Student: The target is the large ribosomal subunit protein bL21 from Bacteria, a protein that binds ribosomal RNA. Its sequence, possibly one domain of the whole, is: MYAVVETGGKQYRVAPGQKVRVDRLEGELGSEVTLDHVLVVVDDNHNLTAGNPTVAGAVVSARIVEQHRERKVLVFKYAKRKRRRVKTGSRHYYTTLHIGEIRN
The binder is an 85-residue miniprotein, and its starting sequence is: SEEELVREIEELLRRYPGDPQKLFREFREMVRRNDLEGVERALQIAKRRLAERGGDERLINTLIIIFPDFKEMKAEEEEEEEEHQ

Predicted starting complex, target first:
Amino acid sequence: MYAVVETGGKQYRVAPGQKVRVDRLEGELGSEVTLDHVLVVVDDNHNLTAGNPTVAGAVVSARIVEQHRERKVLVFKYAKRKRRRVKTGSRHYYTTLHIGEIRN
Amino acid sequence: SEEELVREIEELLRRYPGDPQKLFREFREMVRRNDLEGVERALQIAKRRLAERGGDERLINTLIIIFPDFKEMKAEEEEEEEEHQ
């Protein structure tokens, strides 16, 4: 069983017990999130249910297990009090989710 | 041929934009009857063409994500047929 969910304008295949890296979501490590933009659900018999655009009533539970750390405010203080901005160190920000249940 | 597969994908997207369930069902049949590597390349080409025109990529992106499942189903069906010989 798996689902296709949309978050941050991107689509992801998710299955129970899987870890999935997505564009950054708000939340603390260990907190639960609910993904409610479920585009497709595929059951264990490969029966596909598609939404138009989302499958009504379908949700995916997940837990945040990794947050990519943003560059610190300290970079501005360490770079002196002048307006120096640190642009070149920008990294891709992501959240790793541990997928729980797909409820359809 | 590759171009024919690309055009079939483009036609599916044009024909069923308001009925994703039917679109995905028809795509599954396309996968069953065609070379898998050809379909995969055609998906990437169709996605690129749609992106160049500024079209809505939601459905082609979903096709790309579900395609591996349809590949697996086809392989399993072929194994079952061999077991019944």
What does the binding site look like?

Tutor: It is mostly a face of β-strands. Greasy target residues (V4, L39, V40, V42, L48, A50) sit among polar or charged ones (E6, Q11, R13, H46, T49), with Y2 and Y12 adding aromatic rings, and a loop, G51 to P53, lies at one edge. The binder meets it chiefly with two helices. Helix 2 brings Q21 and F24 to the stretch from L48 to A50, while helix 4 lays R58, T62, I65, D69, F70 and M73 across Y2, V4, E6, Q11, R13, H46 and L48. Both the structures and the verdicts on binding are computed, the verdicts from how the predicted interfaces score; nothing here is measured.

Student: Start with F70 on helix 4, which packs against the target's L48. Would F70H leave the binder binding the target any differently from the running best, which is still the starting design?

Tutor: Yes, much more weakly, by prediction. F70 rests on L48, whereas H70 makes no steady contact with the target, and the neighbouring D69 loses its hydrogen bond to Y2. A likely reason is that histidine, smaller and more polar than phenylalanine, suits a greasy leucine less well. The starting design stays the running best.

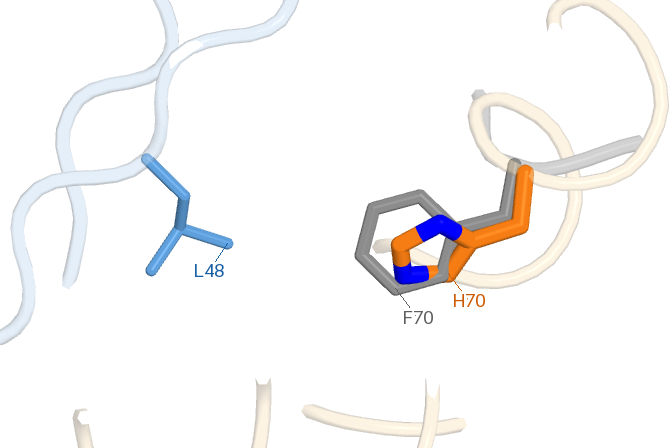
Close-up of F70H with the target's L48; the old side chain is gray, the new one orange and the target blue. Each close-up shows one of several predicted models, with close polar atoms joined by dashes; some don't hold up in repeat predictions, and the text doesn't count them.

Student: Next is R28, on helix 2 near the target's H46. Would you expect R28G to loosen this binder's hold on the target?

Tutor: No, the predicted hold is essentially unchanged. R28 only grazes H46 in this design, so glycine, with no side chain to offer, gives up little. D69's hydrogen bond to Y2 disappears here too, yet the prediction barely moves. R28 stays.

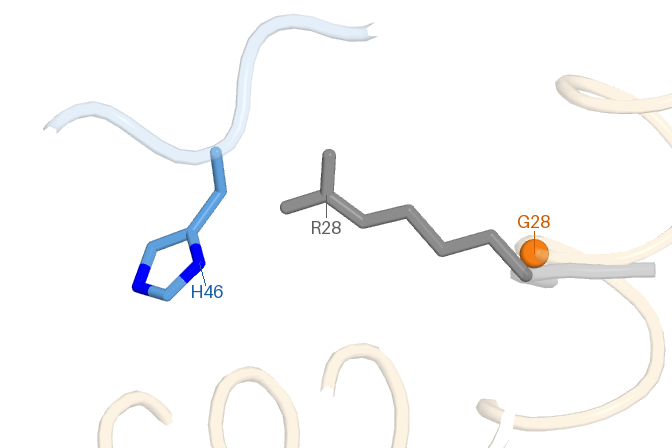
Close-up of R28G, with the target's H46.

Student: E76, towards the end of helix 4, is also close to H46. Does the E76D variant lose or gain affinity relative to the running best?

Tutor: Neither, as far as the predictions can tell. E76 has only a slight touch on H46, and D76 has no steady contact. Aspartate keeps the negative charge on a shorter side chain, which probably explains the lost touch. R58's salt bridge with the target's E6 also goes, without visible cost. E76 is kept.

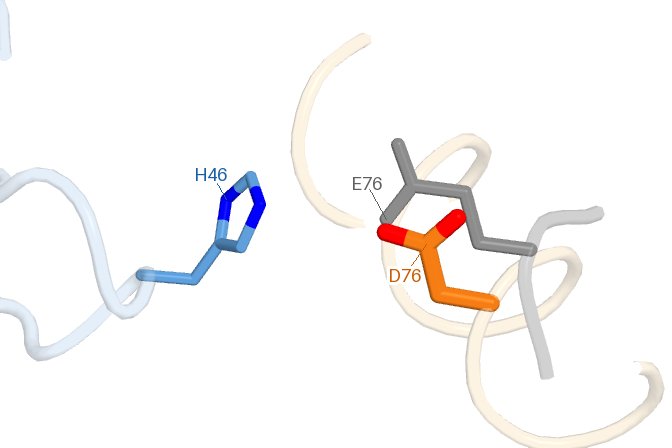
Close-up of E76D, with the target's H46.

Student: E11 is on helix 1. Would E11R, a full reversal of charge, leave the binder binding any differently from the running best?

Tutor: No, essentially no differently in the model. Neither E11 nor R11 has a steady contact with the target, so the new charge probably has little at the interface to act on. The running best keeps E11.

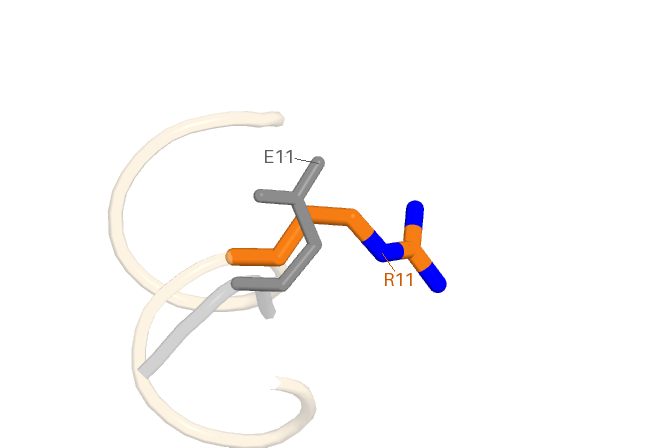
Close-up of E11R, where no target residue is close enough to be drawn.

Student: Back on helix 4, D69 hydrogen-bonds to Y2 and H46 and packs on Y2. Would you expect D69E to loosen the hold?

Tutor: No, the hold is predicted to stay about the same. E69 keeps both hydrogen bonds and the packing on Y2, and also packs on V42 and H46. Glutamate carries the same charge on a longer side chain, which fits the preserved bonds and wider reach. The R58 salt bridge with E6 is lost again, and the extra packing brings no predicted gain. D69 remains.

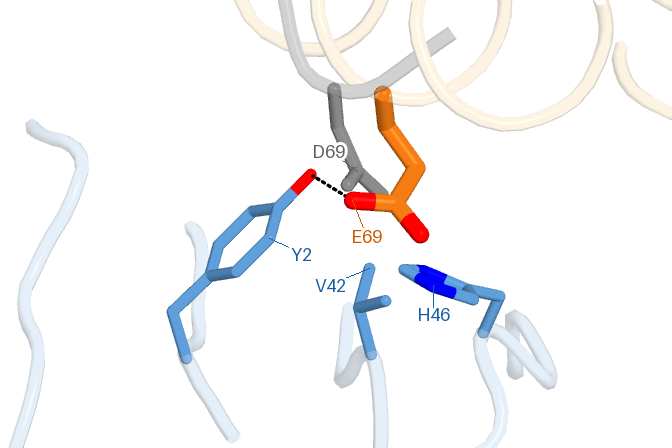
Close-up of D69E, with the target's Y2, V42 and H46.

Student: I66, also on helix 4, lightly touches Y2, V4 and L48. Does the I66E variant lose or gain affinity?

Tutor: It loses a great deal of predicted affinity. The model no longer places the binder with any confidence, so the new contacts can't be read. The probable trouble is a negative charge put where isoleucine faced mostly greasy neighbours. I66 stays.

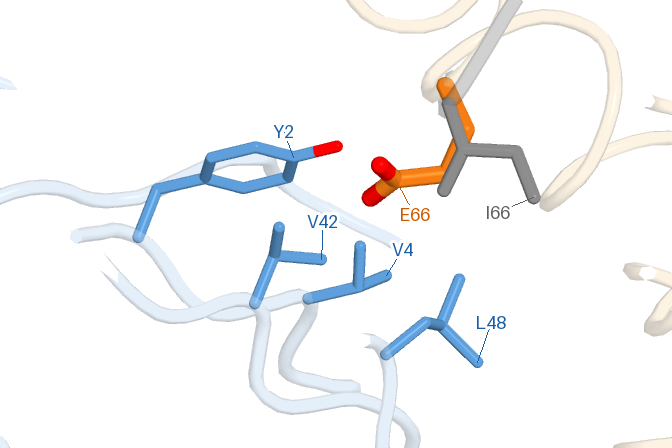
Close-up of I66E, laid onto the earlier design's pose, with the target's Y2, V4, V42 and L48.

Student: F24 on helix 2 packs on V40, L48 and A50. Would F24Y make the binder bind any differently from the running best?

Tutor: No, the prediction is practically the same. Y24 packs on the same three residues. Tyrosine is phenylalanine plus a hydroxyl, so the aromatic ring that does the packing is presumably still doing it. F24 is retained.

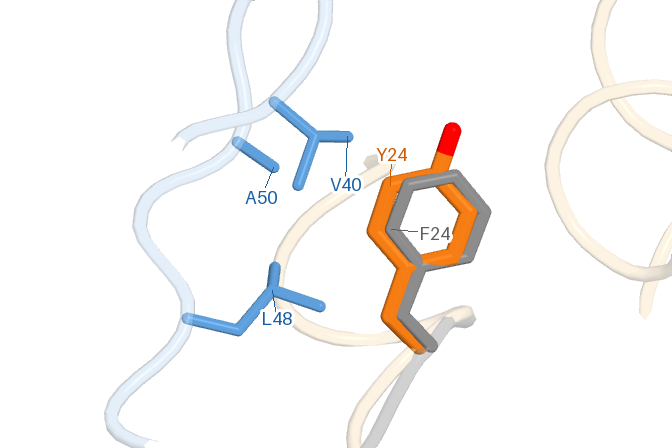
Close-up of F24Y, with the target's V40, L48 and A50.

Student: Now a greasy side chain at 69. Would you expect D69I to loosen the binder's hold?

Tutor: Yes, it loosens it badly in the predictions. I69 still packs on Y2 and adds R13 and V42, but the hydrogen bonds to Y2 and H46 are gone, since isoleucine's side chain cannot form them. R58 and T62 also lose their hydrogen bonds to Q11. With D69E nearly neutral, the likeliest reading is that this position needs an acidic, hydrogen-bonding group more than extra packing. D69 stays in place.

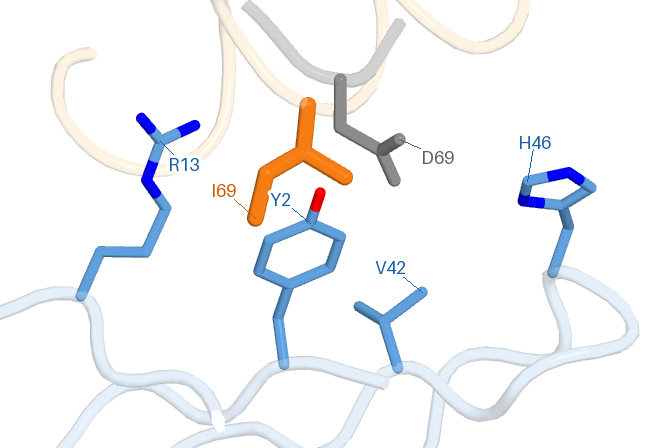
Close-up of D69I, with the target's Y2, R13, V42 and H46.

Student: M73, further along helix 4, packs on H46. Does the M73Q variant lose or gain affinity relative to the running best?

Tutor: It gains predicted affinity. Q73 packs on H46 just as M73 does, and R28's side chain now hydrogen-bonds to H46's backbone. Glutamine is about as long as methionine but polar, which may suit the surroundings of H46 better. M73Q is carried forward, so the running best now has Q73.

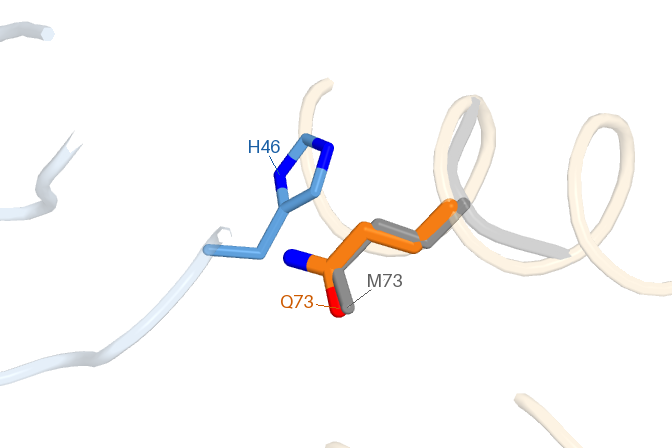
Close-up of M73Q, with the target's H46.

Student: On that new background, Q21 of helix 2 hydrogen-bonds through its side chain to the backbone of L48 and A50, and packs on L48, T49 and A50. Would Q21W change the binding?

Tutor: Yes, it is expected to bind much more weakly. W21 packs only on L48. Both hydrogen bonds vanish, as does the packing on T49 and A50, and I65 no longer packs on R13. Tryptophan is bulkier and less polar, so it probably can't replace what glutamine does along this strand. Q21 is kept.

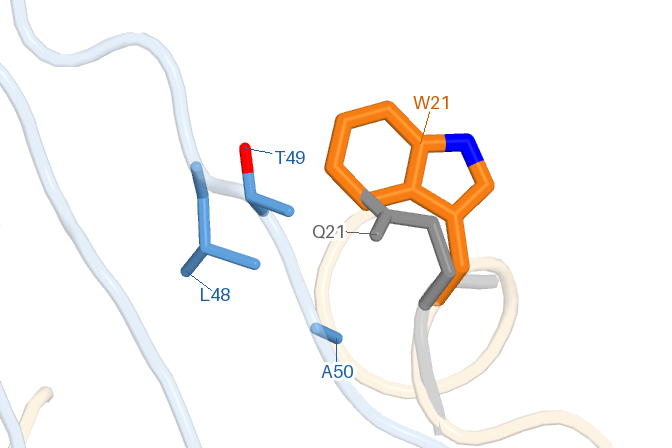
Close-up of Q21W, with the target's L48, T49 and A50.

Student: F24Y comes up again, this time alongside Q73. Would you expect it to loosen the hold now?

Tutor: No, the predicted hold is again about the same. Y24 keeps the packing on V40, L48 and A50, and only Q21's packing on T49 drops out. The added hydroxyl seems neither to help nor to hurt on either background. F24 stays.

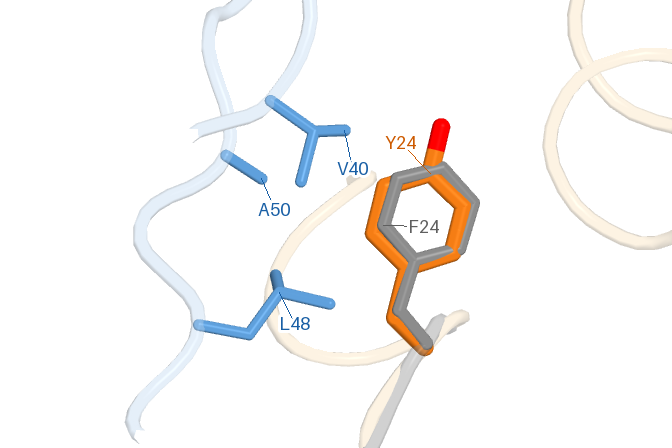
Close-up of F24Y on the Q73 background, with the target's V40, L48 and A50.

Student: Return to I66, with its light touches on Y2, V4 and L48. Does the I66L variant lose or gain affinity?

Tutor: It gains affinity, according to the predictions. L66 packs properly on Y2, although D69 gives up its hydrogen bond to H46. Leucine is the same size as isoleucine but branches differently, which may let it settle better against the tyrosine. I66L joins M73Q in the running best.

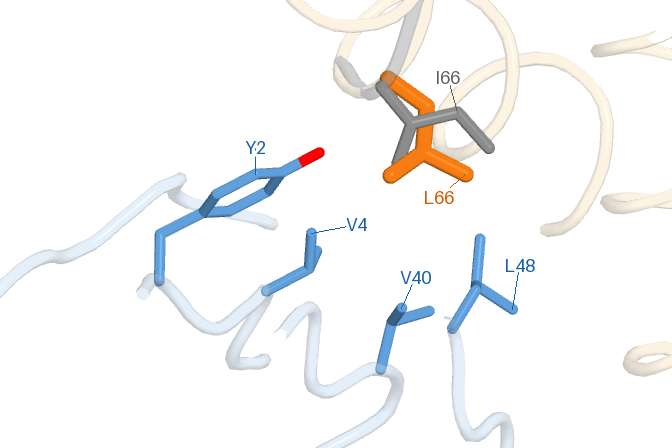
Close-up of I66L, with the target's Y2, V4, V40 and L48.

Student: Then would a larger greasy side chain there, L66F, bind any differently from the running best?

Tutor: Yes, far more weakly in the model. The binder again has no trustworthy placement, so there are no contacts to compare. Phenylalanine is as greasy as the position seems to like, so its bulk is the natural suspect. L66 holds its place.

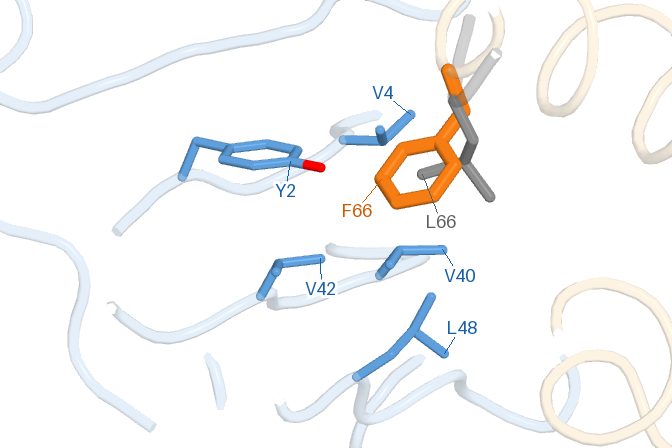
Close-up of L66F, with the target's Y2, V4, V40, V42 and L48.

Student: What about trimming Q73, which packs on H46? Would you expect Q73A to loosen the hold?

Tutor: Yes, it is predicted to loosen, plainly though not drastically. A73 just grazes H46, probably because alanine is too short to cover it and has no polar group to offer. Q73 stays.

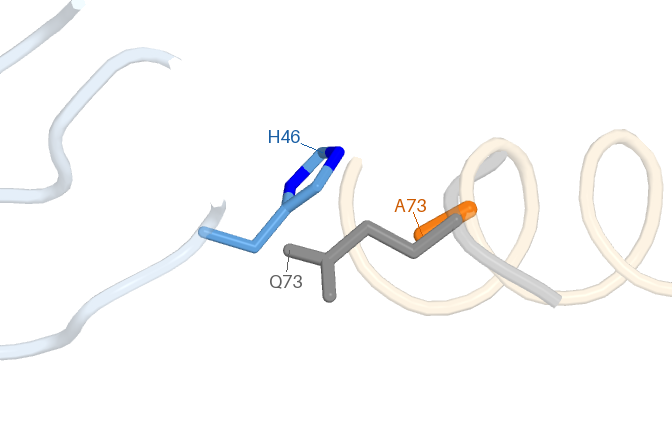
Close-up of Q73A, with the target's H46.

Student: T62, in the middle of helix 4's contact face, hydrogen-bonds to Q11. Does the T62Y variant lose or gain affinity?

Tutor: It loses a large amount of predicted affinity. No dependable pose comes out, so the fate of the Q11 bond is unknown. Tyrosine also has a hydroxyl but is much larger than threonine, which points to crowding. T62 is kept.

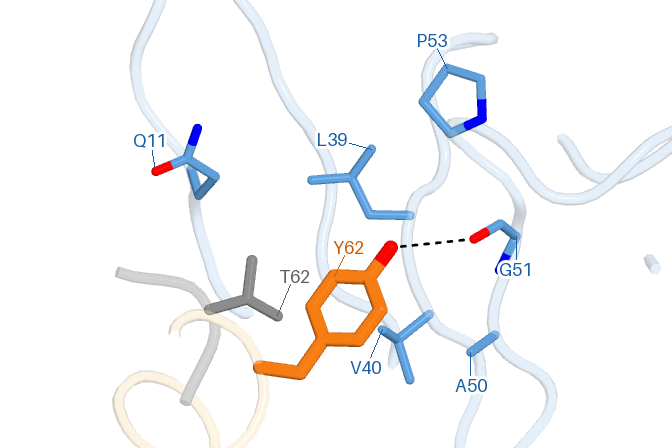
Close-up of T62Y, with the target's Q11, L39, V40, A50, G51 and P53.

Student: Last, I65 packs on V4, Q11 and R13. Would I65W leave the binding any different from the running best?

Tutor: No, essentially no different by prediction. W65 keeps all three contacts and adds Y12. This spot seems to have room for a large side chain, but the extra contact earns nothing visible. I65 remains.

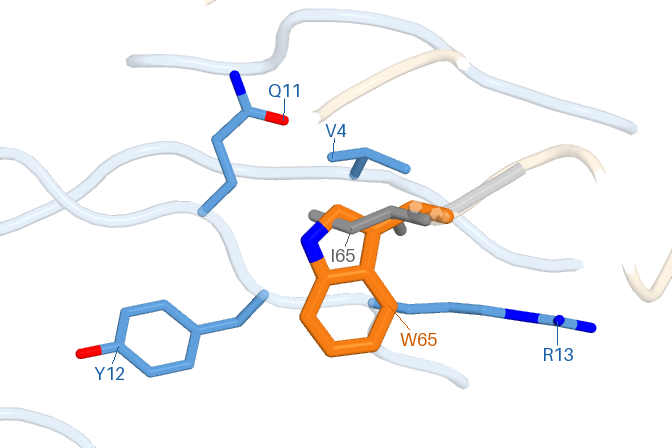
Close-up of I65W, with the target's V4, Q11, Y12 and R13.

Student: So which design ends up as the overall best?

Tutor: The one carrying M73Q and I66L, predicted to bind better than the starting design. Its sequence is: SEEELVREIEELLRRYPGDPQKLFREFREMVRRNDLEGVERALQIAKRRLAERGGDERLINTLIILFPDFKEQKAEEEEEEEEHQ

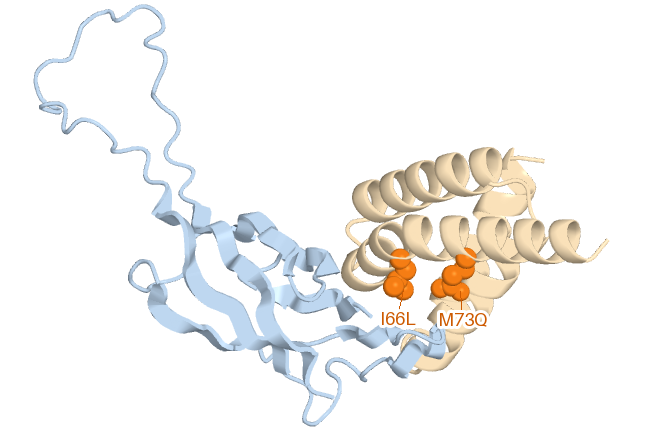
The whole final complex, with the target pale blue, the binder pale orange and the side chains that differ from the start shown as orange spheres.

Student: What does this target want from a binder, then?

Tutor: On helix 2, the predictions favor a polar side chain at 21 that can hydrogen-bond to the backbone of L48 and A50, and an aromatic ring at 24 over V40, L48 and A50, where phenylalanine and tyrosine do equally well. On helix 4, they favor a mid-sized greasy residue at 66, best as leucine; charge and aromatic bulk both fare badly there. Position 69 wants an acid facing Y2, and 70 wants phenylalanine rather than histidine against L48. At 73, a side chain long enough to cover H46 helps, with glutamine ahead of methionine and alanine behind glutamine. Position 62 is better left as small threonine near Q11, while 65 accepts isoleucine or tryptophan.

Avoid trading hydrogen-bonding groups for grease at 21 and 69, and avoid large rings at 62 and 66. Changes at 11, 28 and 76 look nearly free, though R28 was tested only before Q73 arrived and may matter more now that it bonds to H46. Counting contacts is a poor guide too: D69E and I65W both add some without any predicted benefit.